User: The target is a carboxymuconolactone decarboxylase-like domain-containing protein from the Terrabacteria group.

Target sequence: MTTQAPERTLGAIAHGDAPVFEEIVQMHLDTLERSGLDERTYHLVRLAALVAVDSAPASYLMNLAAAQEAGLTAADAQGVTTAIAPIVGSARVVSAAGNVLRALGLDEILNENPE

Starting minibinder: GVTVEDAIEAGRRAAENYDEELVRELIRVARRFLRRLERDLDDEFNRRAARQLRILLRQIRMLRRFGGSESEALIRAIIRVLVRLLERVRRR

The two are predicted to dock like this:
């Protein structure tokens, strides 16, 4: 595989078939212990980072699935967005609210007409 | 009962030939194996393995509901990590 053309390597990456994705998933599992943070703080910090970089919806889902196993709630997520809103701005908070609701399985709220 | 080898085989099939039925089967088999691990949490290895398996299974479930090509790519990567975890459990 070390002789594979760059185009084929990029294609594999685009389809999630590259070993790098497996290592990223594994790193997410290992980082809690290496961080030295308690588990709740760890997930609050990571949520703030997701909001700040305007992460893709799938990244929210992956990370909040782990957070939910640790007991993170919608109230926790709201608290994080409130705390960082002056830093990241309203557009990032609006985007984050939608992504958080989808990741927590509360996306029915997004389908409601705000009349 | 469900063995670790049953779960490994289900994971390998789902990763190689991704489709909804194979992923659903993997979830069922891996959840049954997870319950086995959860009956002996005095063992630190089993505690870590059970925690990681719970996270991986929740990620698969949530990404399946979301859909799309990016989700499928992540699910396949997650399944491969899950298989590696189970292979470590088997080696004990």
């Amino acid at each position: 595989m070390t002789t594979q053309a760059p185009e084929r390597t990029l294609g594999a990456i685009a389809h999630g078939d590259a070993p790098v994705f497996e290592e990223i998933v594994q790193m997410h599992l290992d980082t809690l212990e290496r961080s030295g943070l308690d588990e709740r703080t760890y997930h609050l910090v990571r949520l703030a980072a997701l909001v700040a970089v305007d992460s893709a919806p799938a990244s929210y889902l992956m990370n909040l699935a782990a957070a939910q196993e640790a007991g993170l709630t919608a109230a926790d997520a709201q608290g994080v967005t409130t705390a960082i809103a002056p830093i990241v701005g309203s557009a990032r908070v609006v985007s984050a609210a939608g992504n958080v609701l989808r990741a927590l399985g509360l996306d029915e709220i997004l389908n409601e007409n705000p009349e | 009962g469900v063995t670790v080898e049953d779960a490994i085989e289900a994971g390998r099939r789902a990763a190689e030939n991704y489709d909804e039925e194979l992923v659903r089967e993997l979830i069922r088999v891996a959840r049954r194996f997870l319950r086995r691990l959860e009956r002996d949490l005095d063992d630190e290895f089993n505690r870590r393995a059970a925690r990681q398996l719970r996270i991986l299974l929740r990620q698969i479930r949530m990404l399946r509901r979301f859909g799309g090509s990016e989700s499928e790519a992540l699910i396949r990567a997650i399944i491969r990590v899950l298989v590696r975890l189970l292979e470590r459990v088997r080696r004990r």

Advisor: Every structure and effect discussed here is computed, and none is confirmed by experiment.

User: What happens with p.Glu70Phe and p.Arg80Leu together in the binder's fourth helix?

Advisor: The pair is predicted to be tolerated, ranking about level with the start, which remains the working design. Phe70 keeps the contact with target Ala58 and adds Phe21. Leu80 still rests against target Glu22 but cannot form arginine's salt bridges to Asp17 and Glu22. Added nonpolar packing may offset the lost charge pairing.

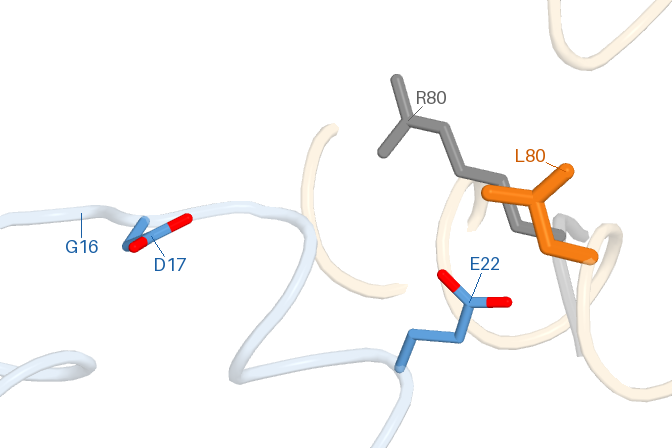
The p.Arg80Leu substitution, with the old side chain gray, the new one orange, and target Gly16, Asp17 and Glu22 blue. Throughout, dashed lines are the polar contacts of just the one model drawn; the description keeps to bonds found in a majority of the models.

User: What about p.Met62Ile in the third helix?

Advisor: It ranks lower than the working design. Binder Met62 lies against target Leu61 and Ala103, whereas isoleucine keeps Leu61 and trades Ala103 for Ala65. The shorter, branched side chain may lack the reach this site needs.

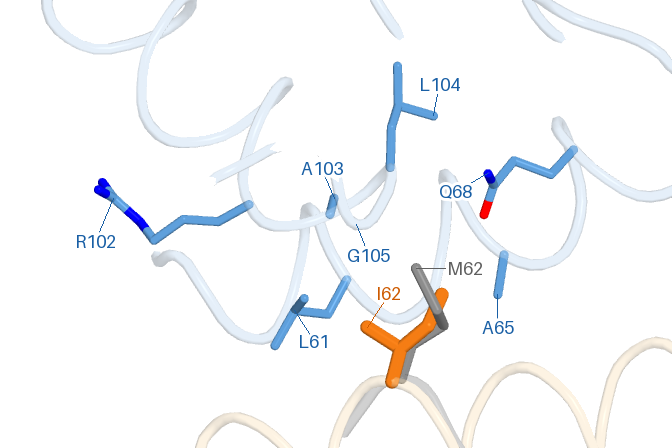
Binder p.Met62Ile near target Leu61, Ala65 and Ala103.

User: How does p.Val81Ser fare in the fourth helix?

Advisor: This variant is predicted to bind more weakly. Valine touches target Glu22 and Val25, but serine retains only Val25, and neighboring binder Arg80 loses its salt bridge to Glu22. A small polar group probably covers this partly nonpolar patch less well.

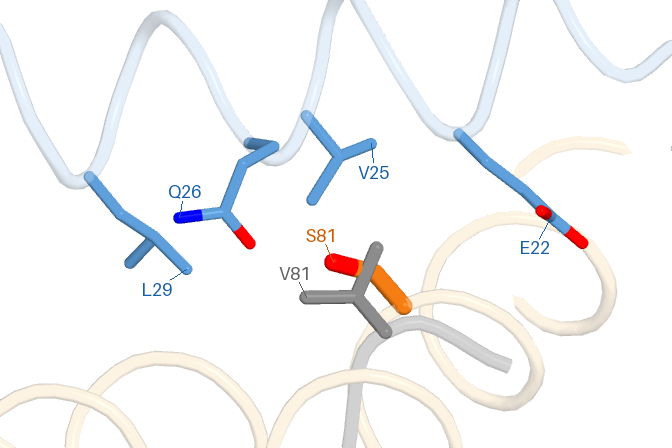
Binder p.Val81Ser with target Glu22, Val25, Gln26 and Leu29.

User: And p.Val81Ile at the same position?

Advisor: It also scores below the working design, so valine stays. Isoleucine keeps target Val25 but loses Glu22, and binder Leu56 loses contact with target Leu29. Since isoleucine is nonpolar too, size and shape seem to matter alongside polarity.

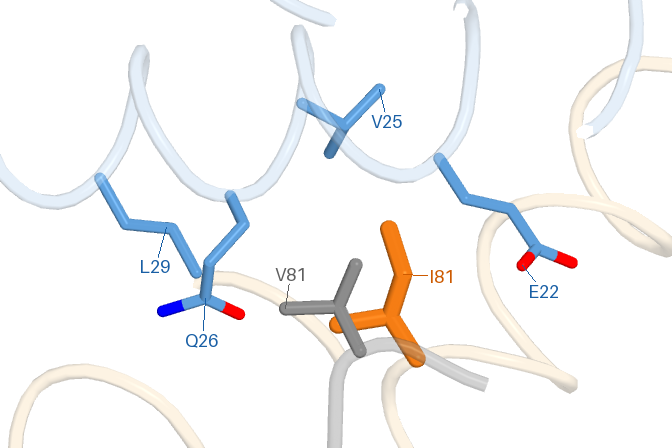
Binder p.Val81Ile with target Glu22, Val25, Gln26 and Leu29.

User: What does p.Arg54Tyr do in the third helix?

Advisor: It is computed to be unfavorable. Both side chains lie against target Glu69, but only arginine forms a salt bridge with it. A neutral ring appears to be a poor replacement beside this acidic residue.

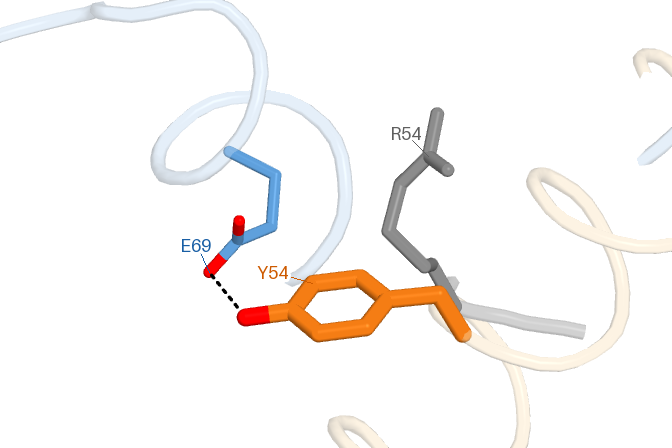
Binder p.Arg54Tyr beside target Glu69.

User: What about p.Arg51Val, one turn earlier?

Advisor: The substitution is predicted to be damaging. Arg51 pairs with target Glu39, while valine makes no lasting contact with the target. It presumably lacks both the length and the charge to engage this acidic surface.

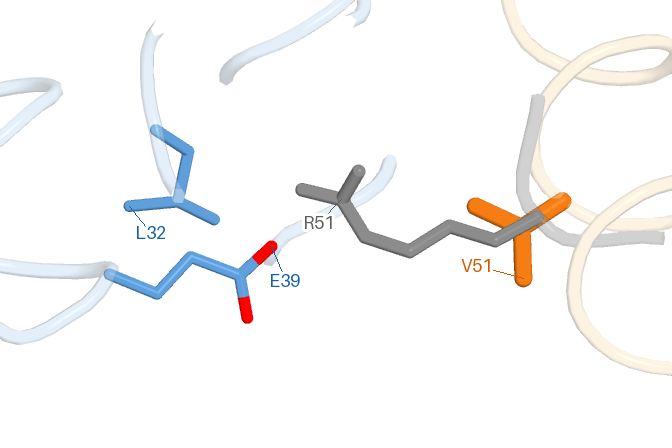
Binder p.Arg51Val with target Leu32 and Glu39.

User: How do p.Arg76His and p.Arg84Leu work together in the fourth helix?

Advisor: The variant ranks lower. Arg76 forms a salt bridge with target Asp17, and Arg84 with Glu22 and Glu23. In their place, histidine only grazes target Gly16 and Asp17, and leucine hardly reaches Gln26. Lost charge pairing is a plausible cause, though the two effects cannot be separated.

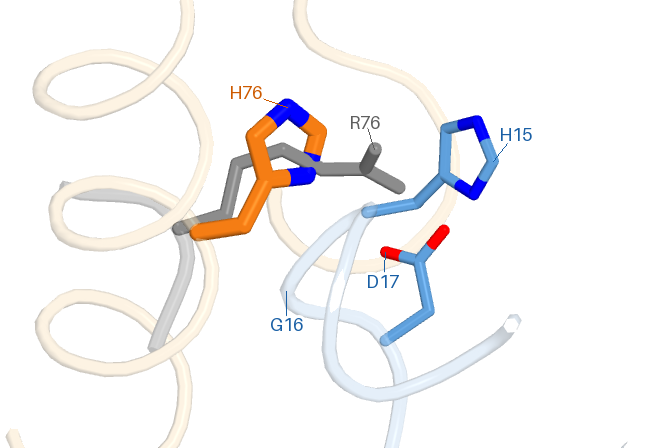
Binder p.Arg76His near target His15, Gly16 and Asp17.

User: What follows from p.Gln52Leu with p.Ala73Thr?

Advisor: This pair scores far below the working design. Beforehand, Gln52 in the third helix rests on target Leu29, and Ala73 in the fourth brushes target His15 and Gly16. The variant has no reliably predicted placement on the target, so contacts cannot explain the drop or assign it to either substitution.

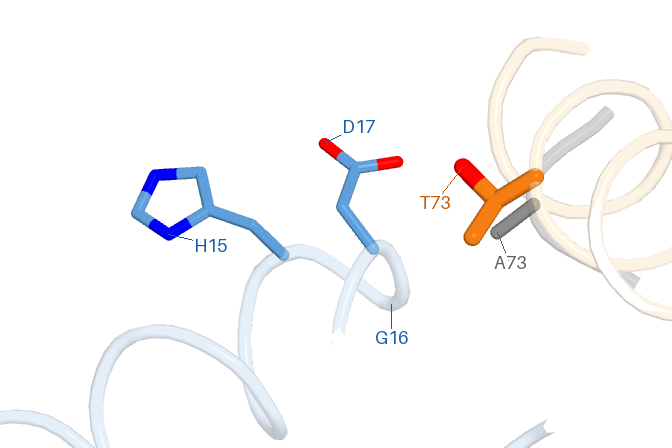
Binder p.Ala73Thr near target His15, Gly16 and Asp17.

User: And p.Gln52Arg alone?

Advisor: It is predicted to be tolerated, with no real change in rank, and is not carried forward. Arginine keeps the packing against target Leu29, hydrogen bonds to its backbone, and adds salt bridges to Asp30 and Glu33. Elsewhere, binder Arg65 loses its pairing with target Asp107. The new polar contacts bring no net gain, perhaps because charged groups must shed water to make them.

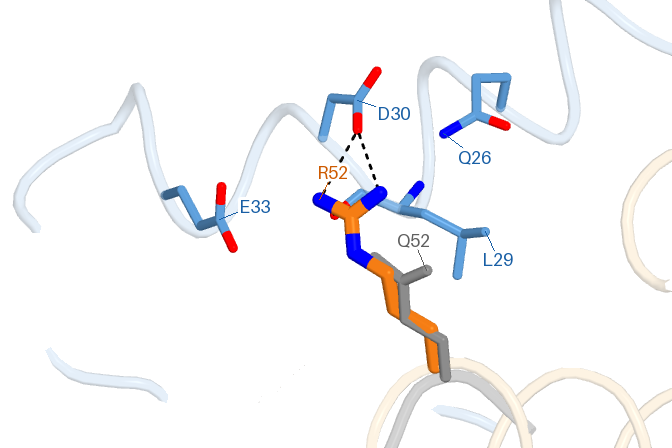
Binder p.Gln52Arg with target Leu29, Asp30 and Glu33.

User: What about combining p.Arg80Met and p.Val81Leu?

Advisor: The combination is predicted to be severely damaging. In the working design, Arg80 pairs with target Glu22 while Val81 fits against Glu22 and Val25. No dependable binding arrangement emerges for the variant. Losing a charge while enlarging position 81 could disrupt this patch, but that is only an inference.

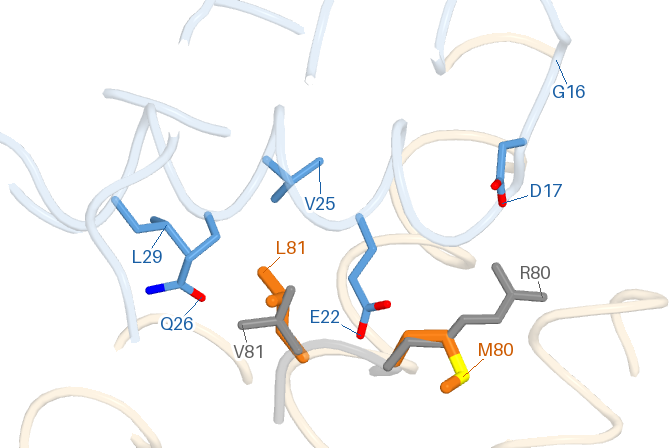
Binder p.Val81Leu and p.Arg80Met near target Asp17, Glu22 and Val25.

User: How does p.Met62Trp compare?

Advisor: It is predicted to bind more weakly. Tryptophan gives up methionine's contacts with target Leu61 and Ala103 and lies against Gly105 instead, while binder Phe66 loses target Pro57. Together with the isoleucine result, this suggests that the site suits a flexible, unbranched side chain.

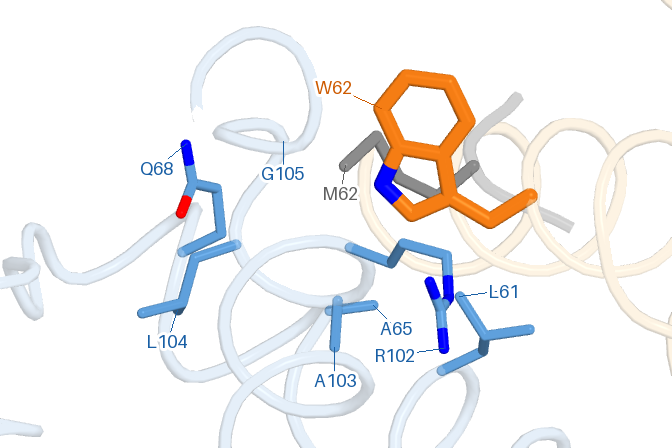
Binder p.Met62Trp near target Leu61, Ala103 and Gly105.

User: What does p.Ile78Met do in the fourth helix?

Advisor: It ranks about the same, and the working design keeps isoleucine. Methionine preserves the contact with target Val25 and also reaches target Met62, but binder Arg65 and Arg84 lose their salt bridges to Asp107 and Glu23, respectively. Either nonpolar side chain appears to fit.

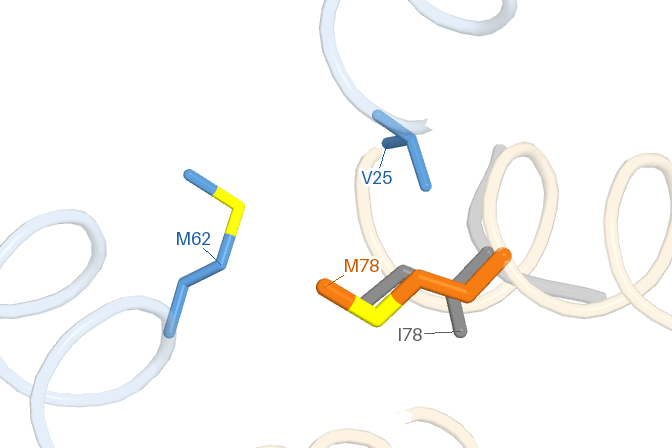
Binder p.Ile78Met with target Val25 and Met62.

User: And p.Gln59Arg in the third helix?

Advisor: This is computed to be highly unfavorable. Gln59 packs against target Met62 and Ala65 and hydrogen bonds to the backbone of that methionine. With arginine, the complex is too uncertain for new contacts to be read. A longer, charged side chain may be hard to accommodate in this largely nonpolar spot.

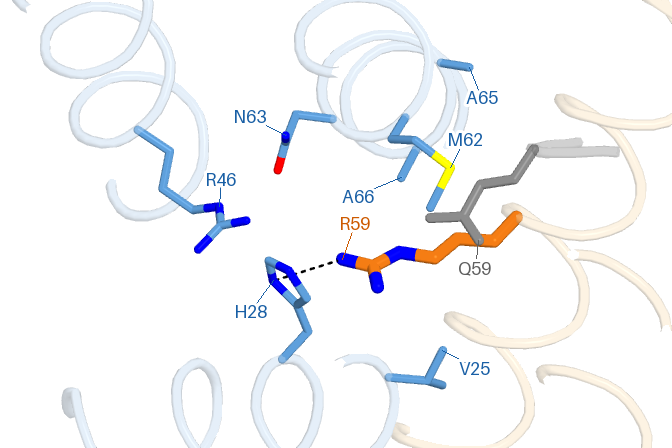
Binder p.Gln59Arg among target Val25, Arg46, Met62 and Ala65.

User: What happens with p.Gln52His and p.Ala73Ile?

Advisor: The pair is predicted to be advantageous and becomes the working design. His52 touches target Leu29, as glutamine does. Where alanine only skims target His15 and Gly16, Ile73 settles against both and reaches Phe21. The gain comes despite lost salt bridges from binder Arg80 to Asp17 and from Arg84 to Glu23. Fuller nonpolar packing may explain it, but neither substitution is tested alone.

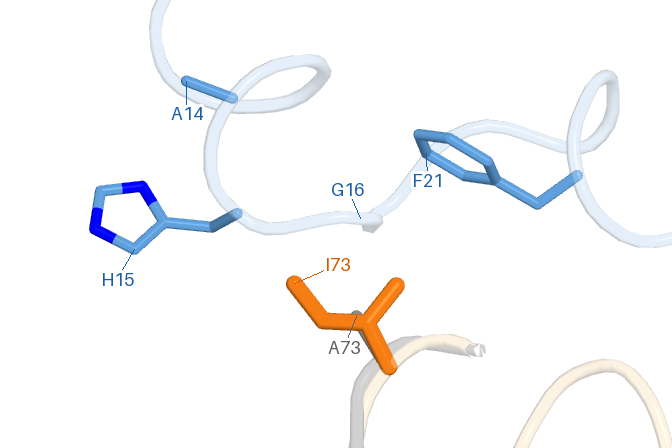
Binder p.Ala73Ile with target Ala14, His15, Gly16 and Phe21.

User: On that background, what about p.Arg76Tyr with p.Val81Glu?

Advisor: The variant ranks far lower and is set aside. Arg76 now makes only marginal contact with target Asp17, while Val81 still sits against target Glu22 and Val25. The variant cannot be positioned with confidence. Glutamate might repel Glu22 and sit poorly against Val25, although tyrosine could also contribute.

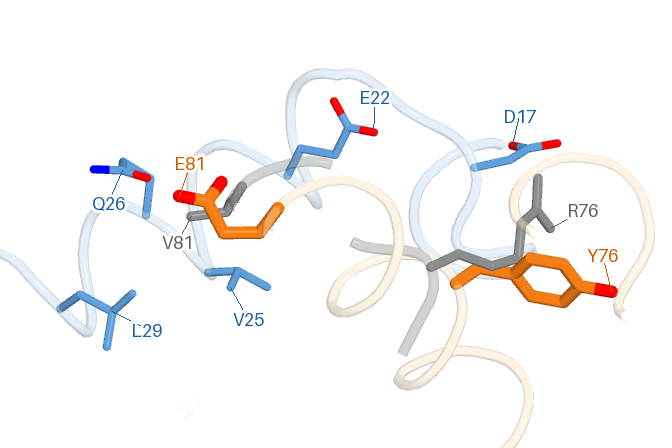
Binder p.Val81Glu and p.Arg76Tyr near target Asp17, Glu22 and Val25.

User: How does p.Arg58Ala fare in the third helix?

Advisor: It scores above the working design and is carried forward. Arginine contacts target Ala65, Gln68 and Glu69, forming a salt bridge with the last, whereas alanine simply packs against Ala65 and Glu69. Binder Arg54 also loses its salt bridge to Glu69, and Ile55 its contact there, while His52 gains packing and a hydrogen bond with target Glu33. The contacts alone do not clearly explain the gain, but a smaller side chain may let the helix seat better.

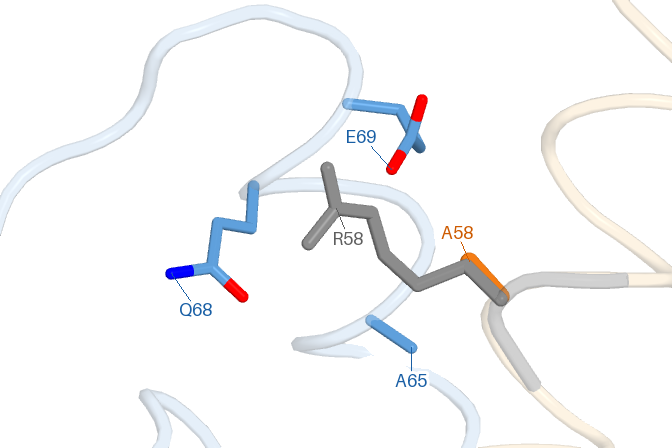
Binder p.Arg58Ala with target Ala65, Gln68 and Glu69.

User: And p.Leu63Phe, farther along that helix?

Advisor: This variant is predicted to bind more tightly and becomes the working design. Phenylalanine keeps leucine's contacts with target Ala58 and Leu61 and adds target Met62. The broader ring probably covers this nonpolar helical surface more completely.

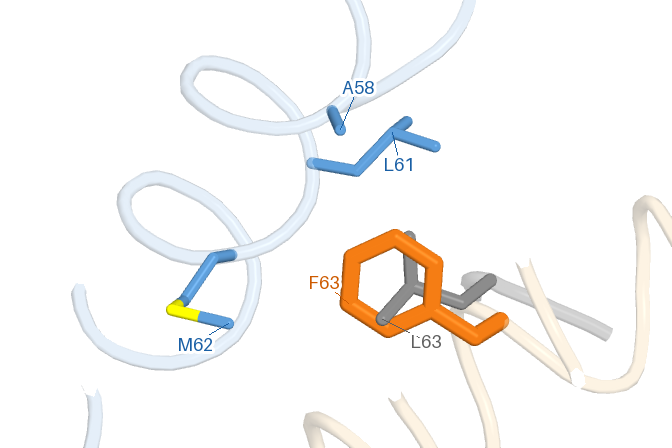
Binder p.Leu63Phe with target Ala58, Leu61 and Met62.

User: Which design is best overall?

Advisor: The one carrying p.Gln52His, p.Arg58Ala, p.Leu63Phe and p.Ala73Ile ranks far higher than the start, and its interface is predicted with confidence.

Final sequence: GVTVEDAIEAGRRAAENYDEELVRELIRVARRFLRRLERDLDDEFNRRAARHLRILLAQIRMFRRFGGSESEILIRAIIRVLVRLLERVRRR

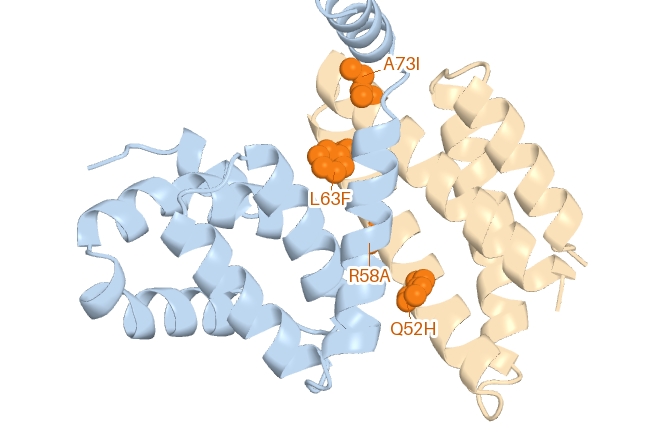
The whole final complex, with the target pale blue, the binder pale orange, and side chains that differ from the start as orange spheres.

User: What does this target want from a binder?

Advisor: The predictions favor a closely fitted nonpolar face on the binder's third and fourth helices. In the third, Ile55 and Leu56 cover target Leu29, while flexible Met62 and aromatic Phe63 and Phe66 gather around target Leu61. Binder Gln59 supplies a hydrogen bond to the target backbone, and small alanine is preferred to arginine at position 58. In the fourth helix, Ile73, Leu74 and Ala77 meet target Phe21, and Ile78 and Val81 meet target Val25. Ile73 is favored in combination with His52, which ends up hydrogen bonded to target Glu33.

Around that face, the predictions favor keeping binder arginines near acidic target residues: Arg48 and Arg51 by Glu33, Arg54 by Glu69, and Arg80 and Arg84 by Glu22. Extra salt bridges do not necessarily help. The predictions argue against isoleucine or tryptophan at binder position 62, arginine at 59, valine at 51, tyrosine at 54, and leucine at 52 paired with threonine at 73. They also favor leaving Val81 alone, since every variant that replaces it ranks lower.